Changes to a minibinder against a Magnetococcales acylphosphatase

The target was an acylphosphatase from Magnetococcales.

Target sequence: MTQDLLLHKRLVVVGRVQGVYYRVSTQQEAEKLGVRGWVKNRPDGAVEIEVHGSPSSVAALVAWCQHGPPGARVESVTSDDCPAVEYPDFQIIRP

Starting binder, 81 residues: SPEEEFKRKFEALIRIAEDLIKIFKKEGVPKKIVNVGEETFKINIEKGKEASKKGKEHRLLAIDEFRDAIRIHAEALRRRR

Here is the predicted structure of the unmutated complex.
């Protein structure tokens, strides 16, 4: 049944997105939406996010990612399918 | 103590950020870019002060964020030279 369908996405956020609390804000938003996965800073300056959840929750998080927290300047968000993985929560991955 | 170590690191980052802003102004970096750096560092200072009250995980994240902010703006200065 489609009600068990989850989406599994890998996002890459480009712009002025590191050092502006983007990861912390993403975690807070994911927790509100029931989205699981992780967020990390990439060495190239992008933020990489893995999101797993209902279609509506994933869509809402992706929409939020277009703007991010007030200090961010998001230039692009790309989204690709990724393998299904069950995470117990949404974590910030530190270097 | 862990709190004293955080305070030392955090205050050192504040001084580095302040010095970087002085360099931007001395080198004639456009005001728009200076203002972006100042805004970003103020956010990290405010958030770091709050993180000091919230425990180890929040303190570690605050240091990481502030270091990233400094690195990004220092790299922007290098690219303009």
């Amino acid at each position: 049944m489609t009600q068990d369908l989850l989406l599994h996405k890998r996002l890459v956020v480009v712009g002025r997105v590191q050092g502006v609390y983007y990861r912390v804000s993403t975690q807070q938003e994911a927790e509100k939406l029931g989205v699981r996965g992780w967020v990390k800073n990439r060495p190239d300056g992008a933020v990489e996010i893995e999101v797993h959840g209902s279609p509506s929750s994933v869509a809402a998080l992706v929409a939020w990612c277009q703007h991010g927290p007030p200090g961010a300047r998001v230039e692009s968000v790309t989204s690709d399918d990724c393998p299904a993985v069950e995470y117990p929560d949404f974590q910030i991955i530190r270097p | 103590s862990p709190e004293e170590e955080f305070k030392r690191k955090f205050e050192a980052l504040i001084r580095i950020a302040e010095d970087l802003i002085k360099i931007f102004k001395k080198e004639g970096v456009p005001k728009k870019i200076v203002n972006v750096g100042e805004e970003t560092f103020k956010i990290n200072i405010e958030k770091g002060k709050e993180a000091s009250k919230k425990g180890k995980e929040h303190r570690l994240l605050a240091i990481d964020e502030f270091r990233d902010a400094i690195r990004i703006h220092a790299e922007a200065l290098r690219r303009r030279r």

All structures and binding outcomes here were computed, with a model judging each variant's interface, and none was measured.

Candidate 1. According to the structural model, Ala69Thr left binding about level with the starting design, the first reference. Like alanine, threonine on the binder's third helix rested against the target's loop residue Gly19. The pose shifted, however: binder Leu61 moved from target Ile92 and Arg94 to Val24, and binder Glu65 lost its hydrogen bond to the Gly19 backbone. New packing by binder Thr40 and Ile43 on that loop may have compensated. Ala69 was retained.

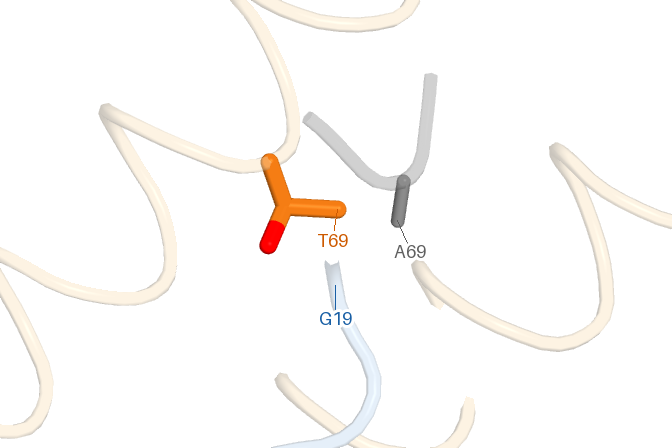
Ala69Thr beside target Gly19, with the old side chain gray, the new one orange and target residues blue. Each close-up shows one of several predicted models, with close polar atoms joined by dashes; the text counts only contacts that most of the models share.

Candidate 2. Predicted affinity for the target after Arg71Ala was greatly reduced. Arg71, on the binder's third helix, had hydrogen-bonded to the target's loop residue Gln18, whereas alanine made no lasting contact. A new salt bridge from binder Asp64 to target Arg23 did not make up the difference, suggesting that the long reach to Gln18 mattered.

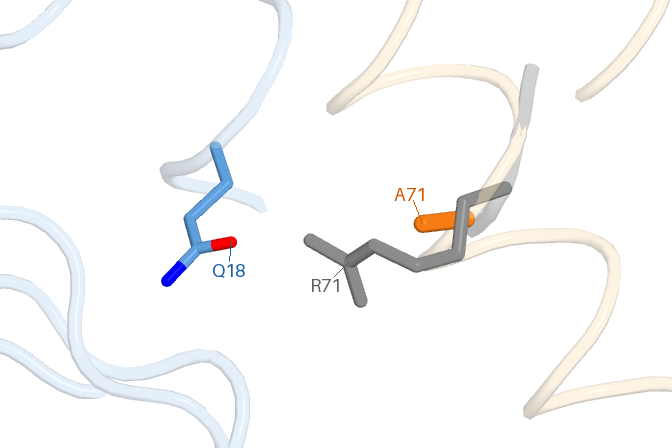
Arg71Ala with target Gln18.

Candidate 3. Once Glu65Asp + Ala69Leu was introduced, the modelled interaction weakened sharply, and the binder could not be placed reliably. Glu65, on the third helix, had hydrogen-bonded to the backbone of target Gly19, Val20 and Tyr21, packed against Tyr21 and paired with Arg23. Aspartate keeps the charge but may have been too short for this network, while leucine may have crowded Gly19. Either could have been responsible.

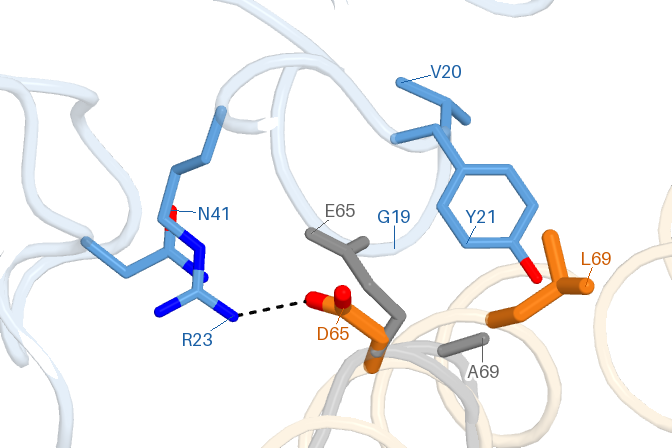
Glu65Asp + Ala69Leu with target Gly19, Val20, Tyr21, Arg23 and Asn41.

Candidate 4. After Asp68Glu, the binder was predicted to hold the target more loosely than the reference did. The longer acid preserved this third-helix position's hydrogen bond to Asn41, on a target strand. Salt bridges even appeared from binder Glu39 to target Arg16 and Arg73, and from binder Asp64 to target Arg23, although binder Leu61 left target Arg94. These contacts did not readily explain the decline, and Asp68 stayed.

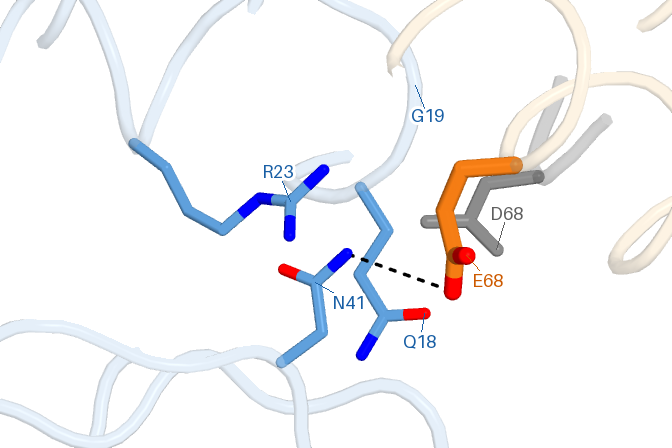
Asp68Glu with target Gln18, Gly19, Arg23 and Asn41.

Candidate 5. In the model, Glu65Tyr + Arg71Leu greatly decreased binding and left no dependable docked arrangement. Tyrosine replaced the carboxylate that had engaged the target's loop backbone and Arg23 with a bulky, neutral ring. Leucine could not reproduce arginine's hydrogen bond to target Gln18. Since losing Arg71 alone had already been costly, the tyrosine's share of the damage was unknown.

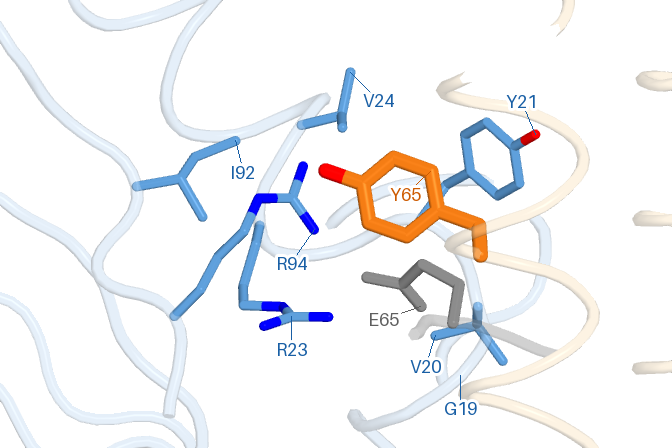
Glu65Tyr with target Gly19, Val20, Tyr21, Arg23 and nearby residues.

Candidate 6. Computed affinity after Asp64Ser + Ile72Val was essentially unchanged. On the binder's third helix, Asp64 gave up its salt bridge to target Arg94 for a serine that only grazed Arg23, and the smaller Val72 lost most of the packing against target Gln18. Binder Leu61 moved from target Ile92 and Arg94 to Tyr21 and Val24, and binder Glu39 paired with target Arg73. The original contacts seemed replaceable here, but neither change was adopted.

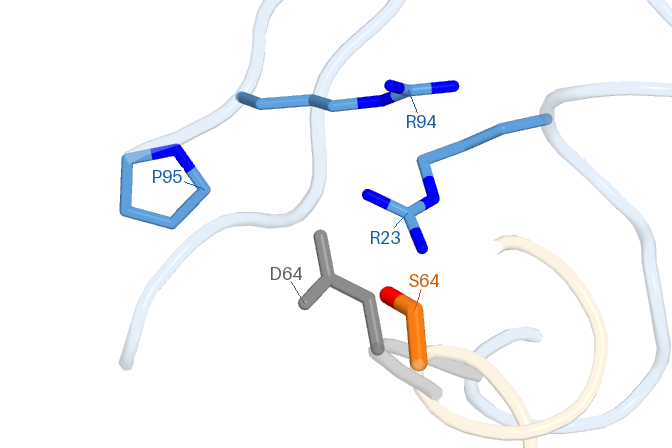
Asp64Ser with target Arg23, Arg94 and Pro95.

Candidate 7. With Leu61Phe + Ala69Ser in place, the predicted interaction became much weaker, and the binder's placement was uncertain. Leu61, on the third helix, had lain against target Ile92 and Arg94, where a rigid aromatic ring may have fitted poorly. Serine added a hydroxyl beside target Gly19. The earlier tolerance of threonine there pointed suspicion toward phenylalanine, without establishing it as the cause.

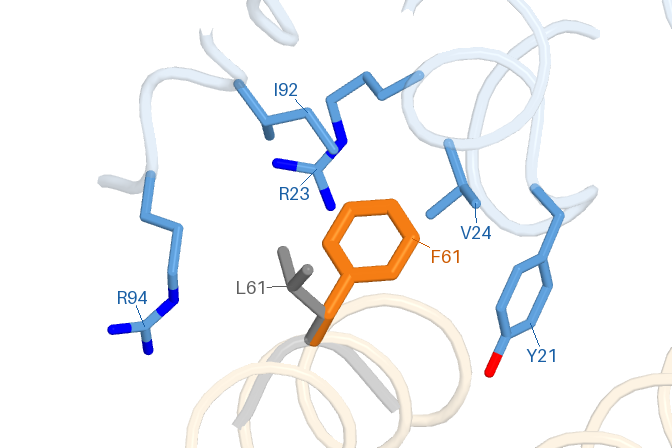
Leu61Phe laid onto the earlier design's pose, with target Tyr21, Arg23, Val24, Ile92 and Arg94.

Candidate 8. After Ala69Pro + Ile72Ala, the binder was expected to grip far more loosely than the reference, and no convincing complex emerged. Proline lacks the backbone NH that a helix needs, so it may have distorted the stretch facing target Gly19. Alanine at binder position 72 also removed most of the side chain that had covered target Gln18. The two effects could not be separated.

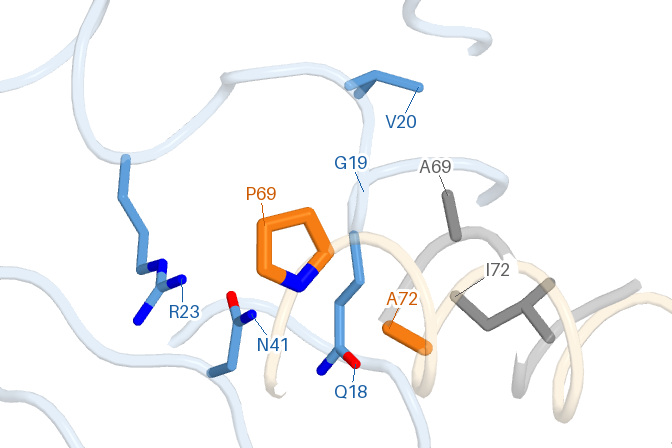
Ala69Pro + Ile72Ala laid onto the earlier design's pose, with target Gln18, Gly19 and nearby residues.

Candidate 9. According to the structural model, Val36Glu increased binding. Valine, on the binder's second helix, had only packed against target Arg16. Glu36 made a backbone hydrogen bond to Arg16 and a salt bridge to target Arg73, while binder Glu65 added packing on target Gly19. An acid probably suited these two positively charged strand residues better than a hydrocarbon did. This candidate became the reference.

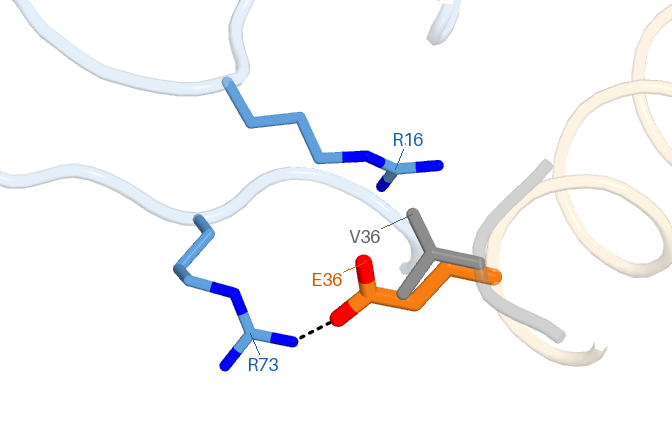
Val36Glu with target Arg16 and Arg73.

Candidate 10. Predicted affinity after Ile72Thr remained about that of the new reference. The smaller, more polar threonine only brushed target Gln18, against which isoleucine had packed, and binder Glu65 lost its packing on target Gly19. Together with the earlier valine, this suggested that close packing at position 72 contributed little. Ile72 was kept.

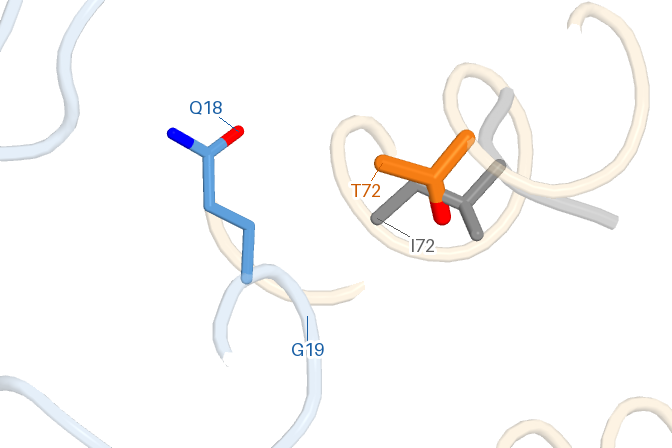
Ile72Thr with target Gln18 and Gly19.

Candidate 11. Once Glu36Lys + Asp68Ala was introduced, the computed interaction weakened greatly, leaving the binding geometry unresolved. Lysine put a positive charge where glutamate had engaged target Arg16 and Arg73, inviting repulsion. Alanine removed the carboxylate that had hydrogen-bonded to target Asn41. Both were plausible liabilities, and neither was tested alone.

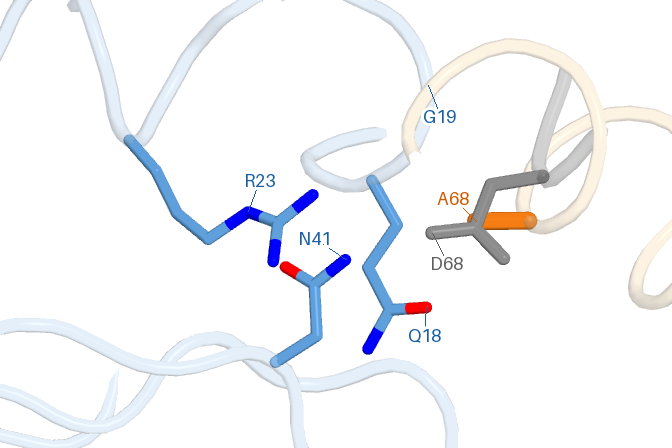
Asp68Ala with target Gln18, Gly19, Arg23 and Asn41.

Candidate 12. After Ala69Asn + His73Trp, the modelled hold on the target was much looser than the reference's, with no trustworthy placement. Both positions lay on the binder's third helix, where Ala69 had touched target Gly19 and His73 had hydrogen-bonded to target Arg16. Asparagine may have fitted poorly against the loop, or the large tryptophan may have disrupted the arginine contact.

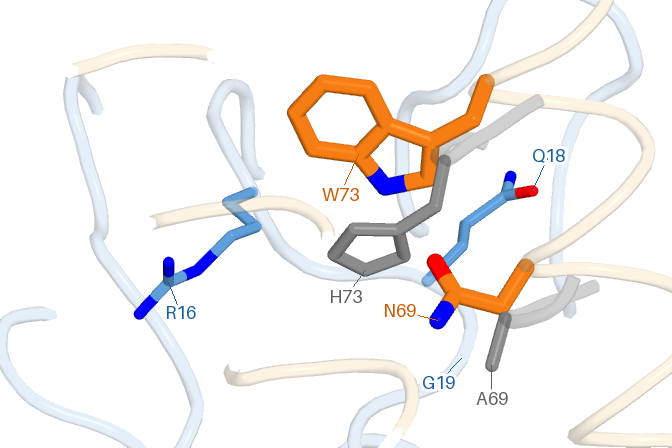
Ala69Asn + His73Trp with target Arg16, Gln18 and Gly19.

Candidate 13. The model indicated that Ile43Met + Ala76Glu increased binding. Ile43, on the binder's second helix, had only skimmed target Tyr21 and Gly71, whereas the longer, flexible methionine packed against Val20 and Tyr21. Binder Asp68 also gained packing on target Gln18. Position 76, on the third helix, made no persistent contact before or after. Better hydrophobic fit was the likelier explanation, though methionine was not tested alone. Both changes entered the reference.

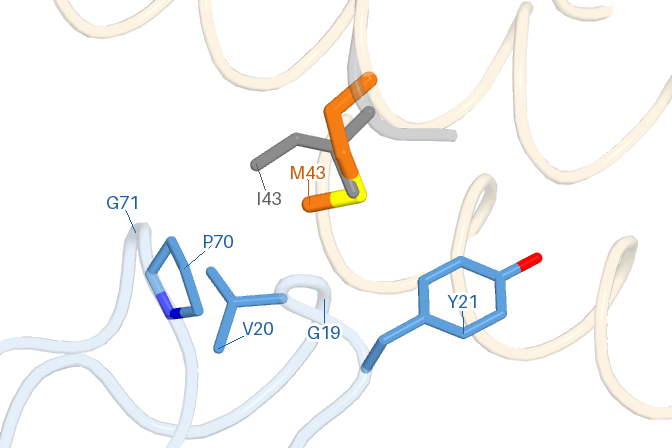
Ile43Met with target Val20, Tyr21, Gly71 and nearby residues.

Candidate 14. Expected affinity after Leu60Val + Asp64Asn was greatly reduced. Both third-helix residues had engaged target Arg94: the shorter valine lost leucine's packing, and neutral asparagine traded the salt bridge for a glancing contact. Binder Leu61 also left target Ile92 and Arg94 for Tyr21 and Val24, while binder Asp68 paired with target Arg23. Losing the Asp64 bridge had been tolerated in candidate 6, so the broader withdrawal from Arg94 may have been the problem.

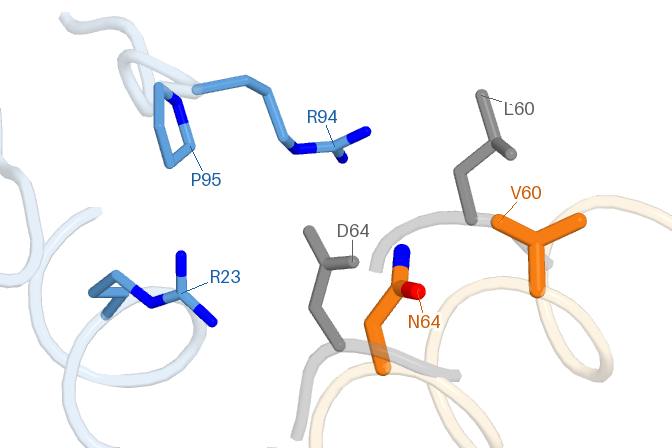
Leu60Val + Asp64Asn with target Arg23, Arg94 and Pro95.

Candidate 15. When Glu36Tyr + Ala69Lys was introduced, the predicted interaction weakened severely, and the model could not dock the binder with any certainty. In the reference, Glu36 formed salt bridges with both target Arg16 and Arg73, which neutral tyrosine could not replace. Lysine brought length and positive charge to the small position facing target Gly19. The blame could not be divided between them.

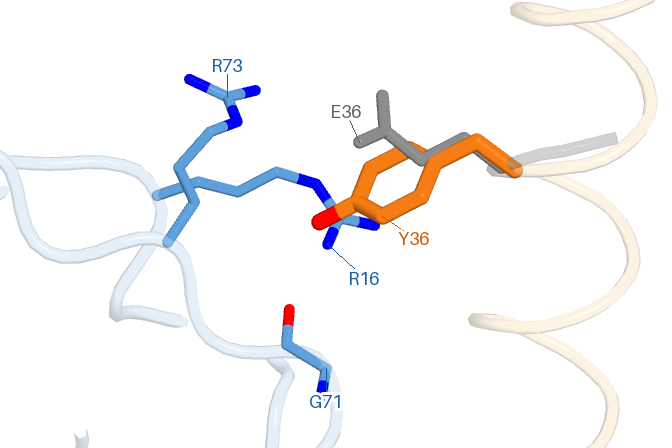
Glu36Tyr laid onto the earlier design's pose, with target Arg16, Gly71 and Arg73.

Candidate 16. After Phe24Ser + Leu61Asn, the binder was predicted to hold the target more tightly than the reference did. Leu61 had packed against target Ile92 and Arg94; asparagine instead touched Val24 and hydrogen-bonded to Arg94, plausibly a better match for that polar side chain. Binder Asp68 exchanged its packing on target Gln18 for a salt bridge with Arg23. Position 24, on the binder's first helix, had no sustained target contact in either form, but an indirect effect remained possible. The pair was carried forward.

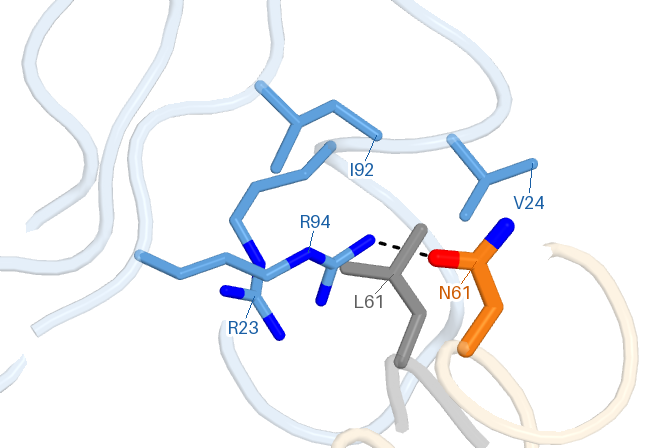
Leu61Asn with target Arg23, Val24, Ile92 and Arg94.

Candidate 17. According to the structural model, Arg71Tyr decreased binding. Tyrosine lost the hydrogen bond to target Gln18 and found no stable contact in its place, while binder Leu60 came away from target Arg94. As with alanine earlier, the likely lesson was that this position needed arginine's flexible reach and hydrogen-bond donors. Arg71 stayed.

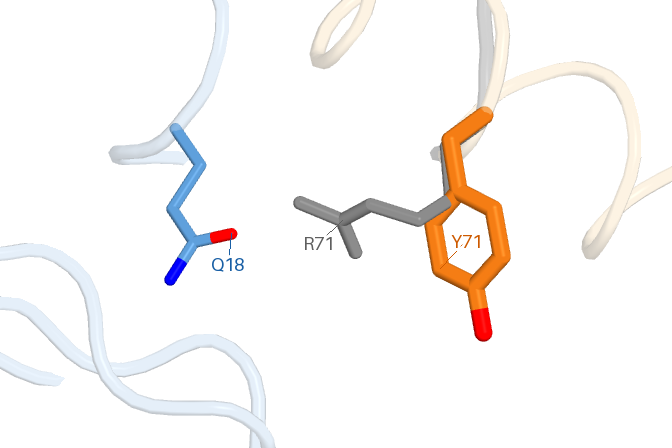
Arg71Tyr with target Gln18.

The best design overall was candidate 16, carrying Phe24Ser + Val36Glu + Ile43Met + Leu61Asn + Ala76Glu. Its interface was modelled with confidence, and its predicted binding was far better than the starting design's.

Final sequence: SPEEEFKRKFEALIRIAEDLIKISKKEGVPKKIVNEGEETFKMNIEKGKEASKKGKEHRLNAIDEFRDAIRIHAEELRRRR

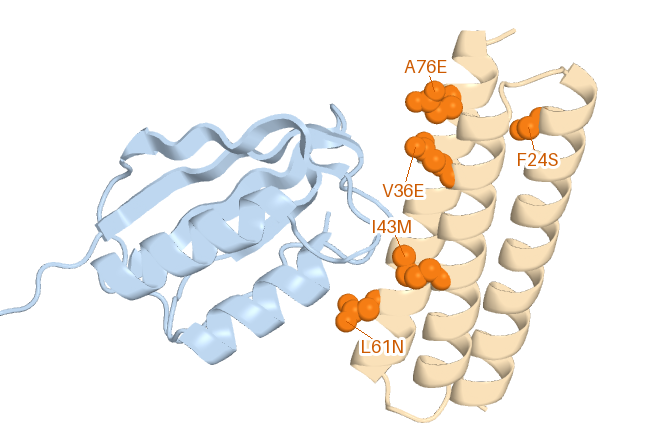
The final complex, with the target pale blue, the binder pale orange and the side chains that differ from the start as orange spheres.

The predictions favored a binder that wrapped the target's Gln18 to Tyr21 loop and met the surrounding arginines with acidic or polar groups. At the center, binder Glu65 engaged the loop backbone and target Arg23, while Asp68 bridged Arg23 and Asn41 and did better than a longer glutamate. Binder Asn44 hydrogen-bonded to the Gly19 backbone and Lys47 lay against Tyr21, though neither was varied. The clearest evidence, from single changes, supported an acid at binder position 36, facing target Arg16 and Arg73, and arginine at 71, reaching target Gln18.

Paired changes supported a flexible hydrophobic residue at binder position 43, against target Val20 and Tyr21, and a small amide at 61, joining Leu60 and Asp64 around target Arg94. Alanine sufficed at position 69, where threonine was tolerated with a shifted pose, and position 72 accepted valine or threonine.

The predictions argued against replacing Arg71, lengthening Asp68, or shortening Leu60 while neutralizing Asp64. More tentatively, because these came only in pairs, they disfavored altering Glu65, placing lysine or tyrosine at 36, an aromatic ring at 61 or tryptophan at 73, and putting proline or a long side chain at 69, against the target's Gly19.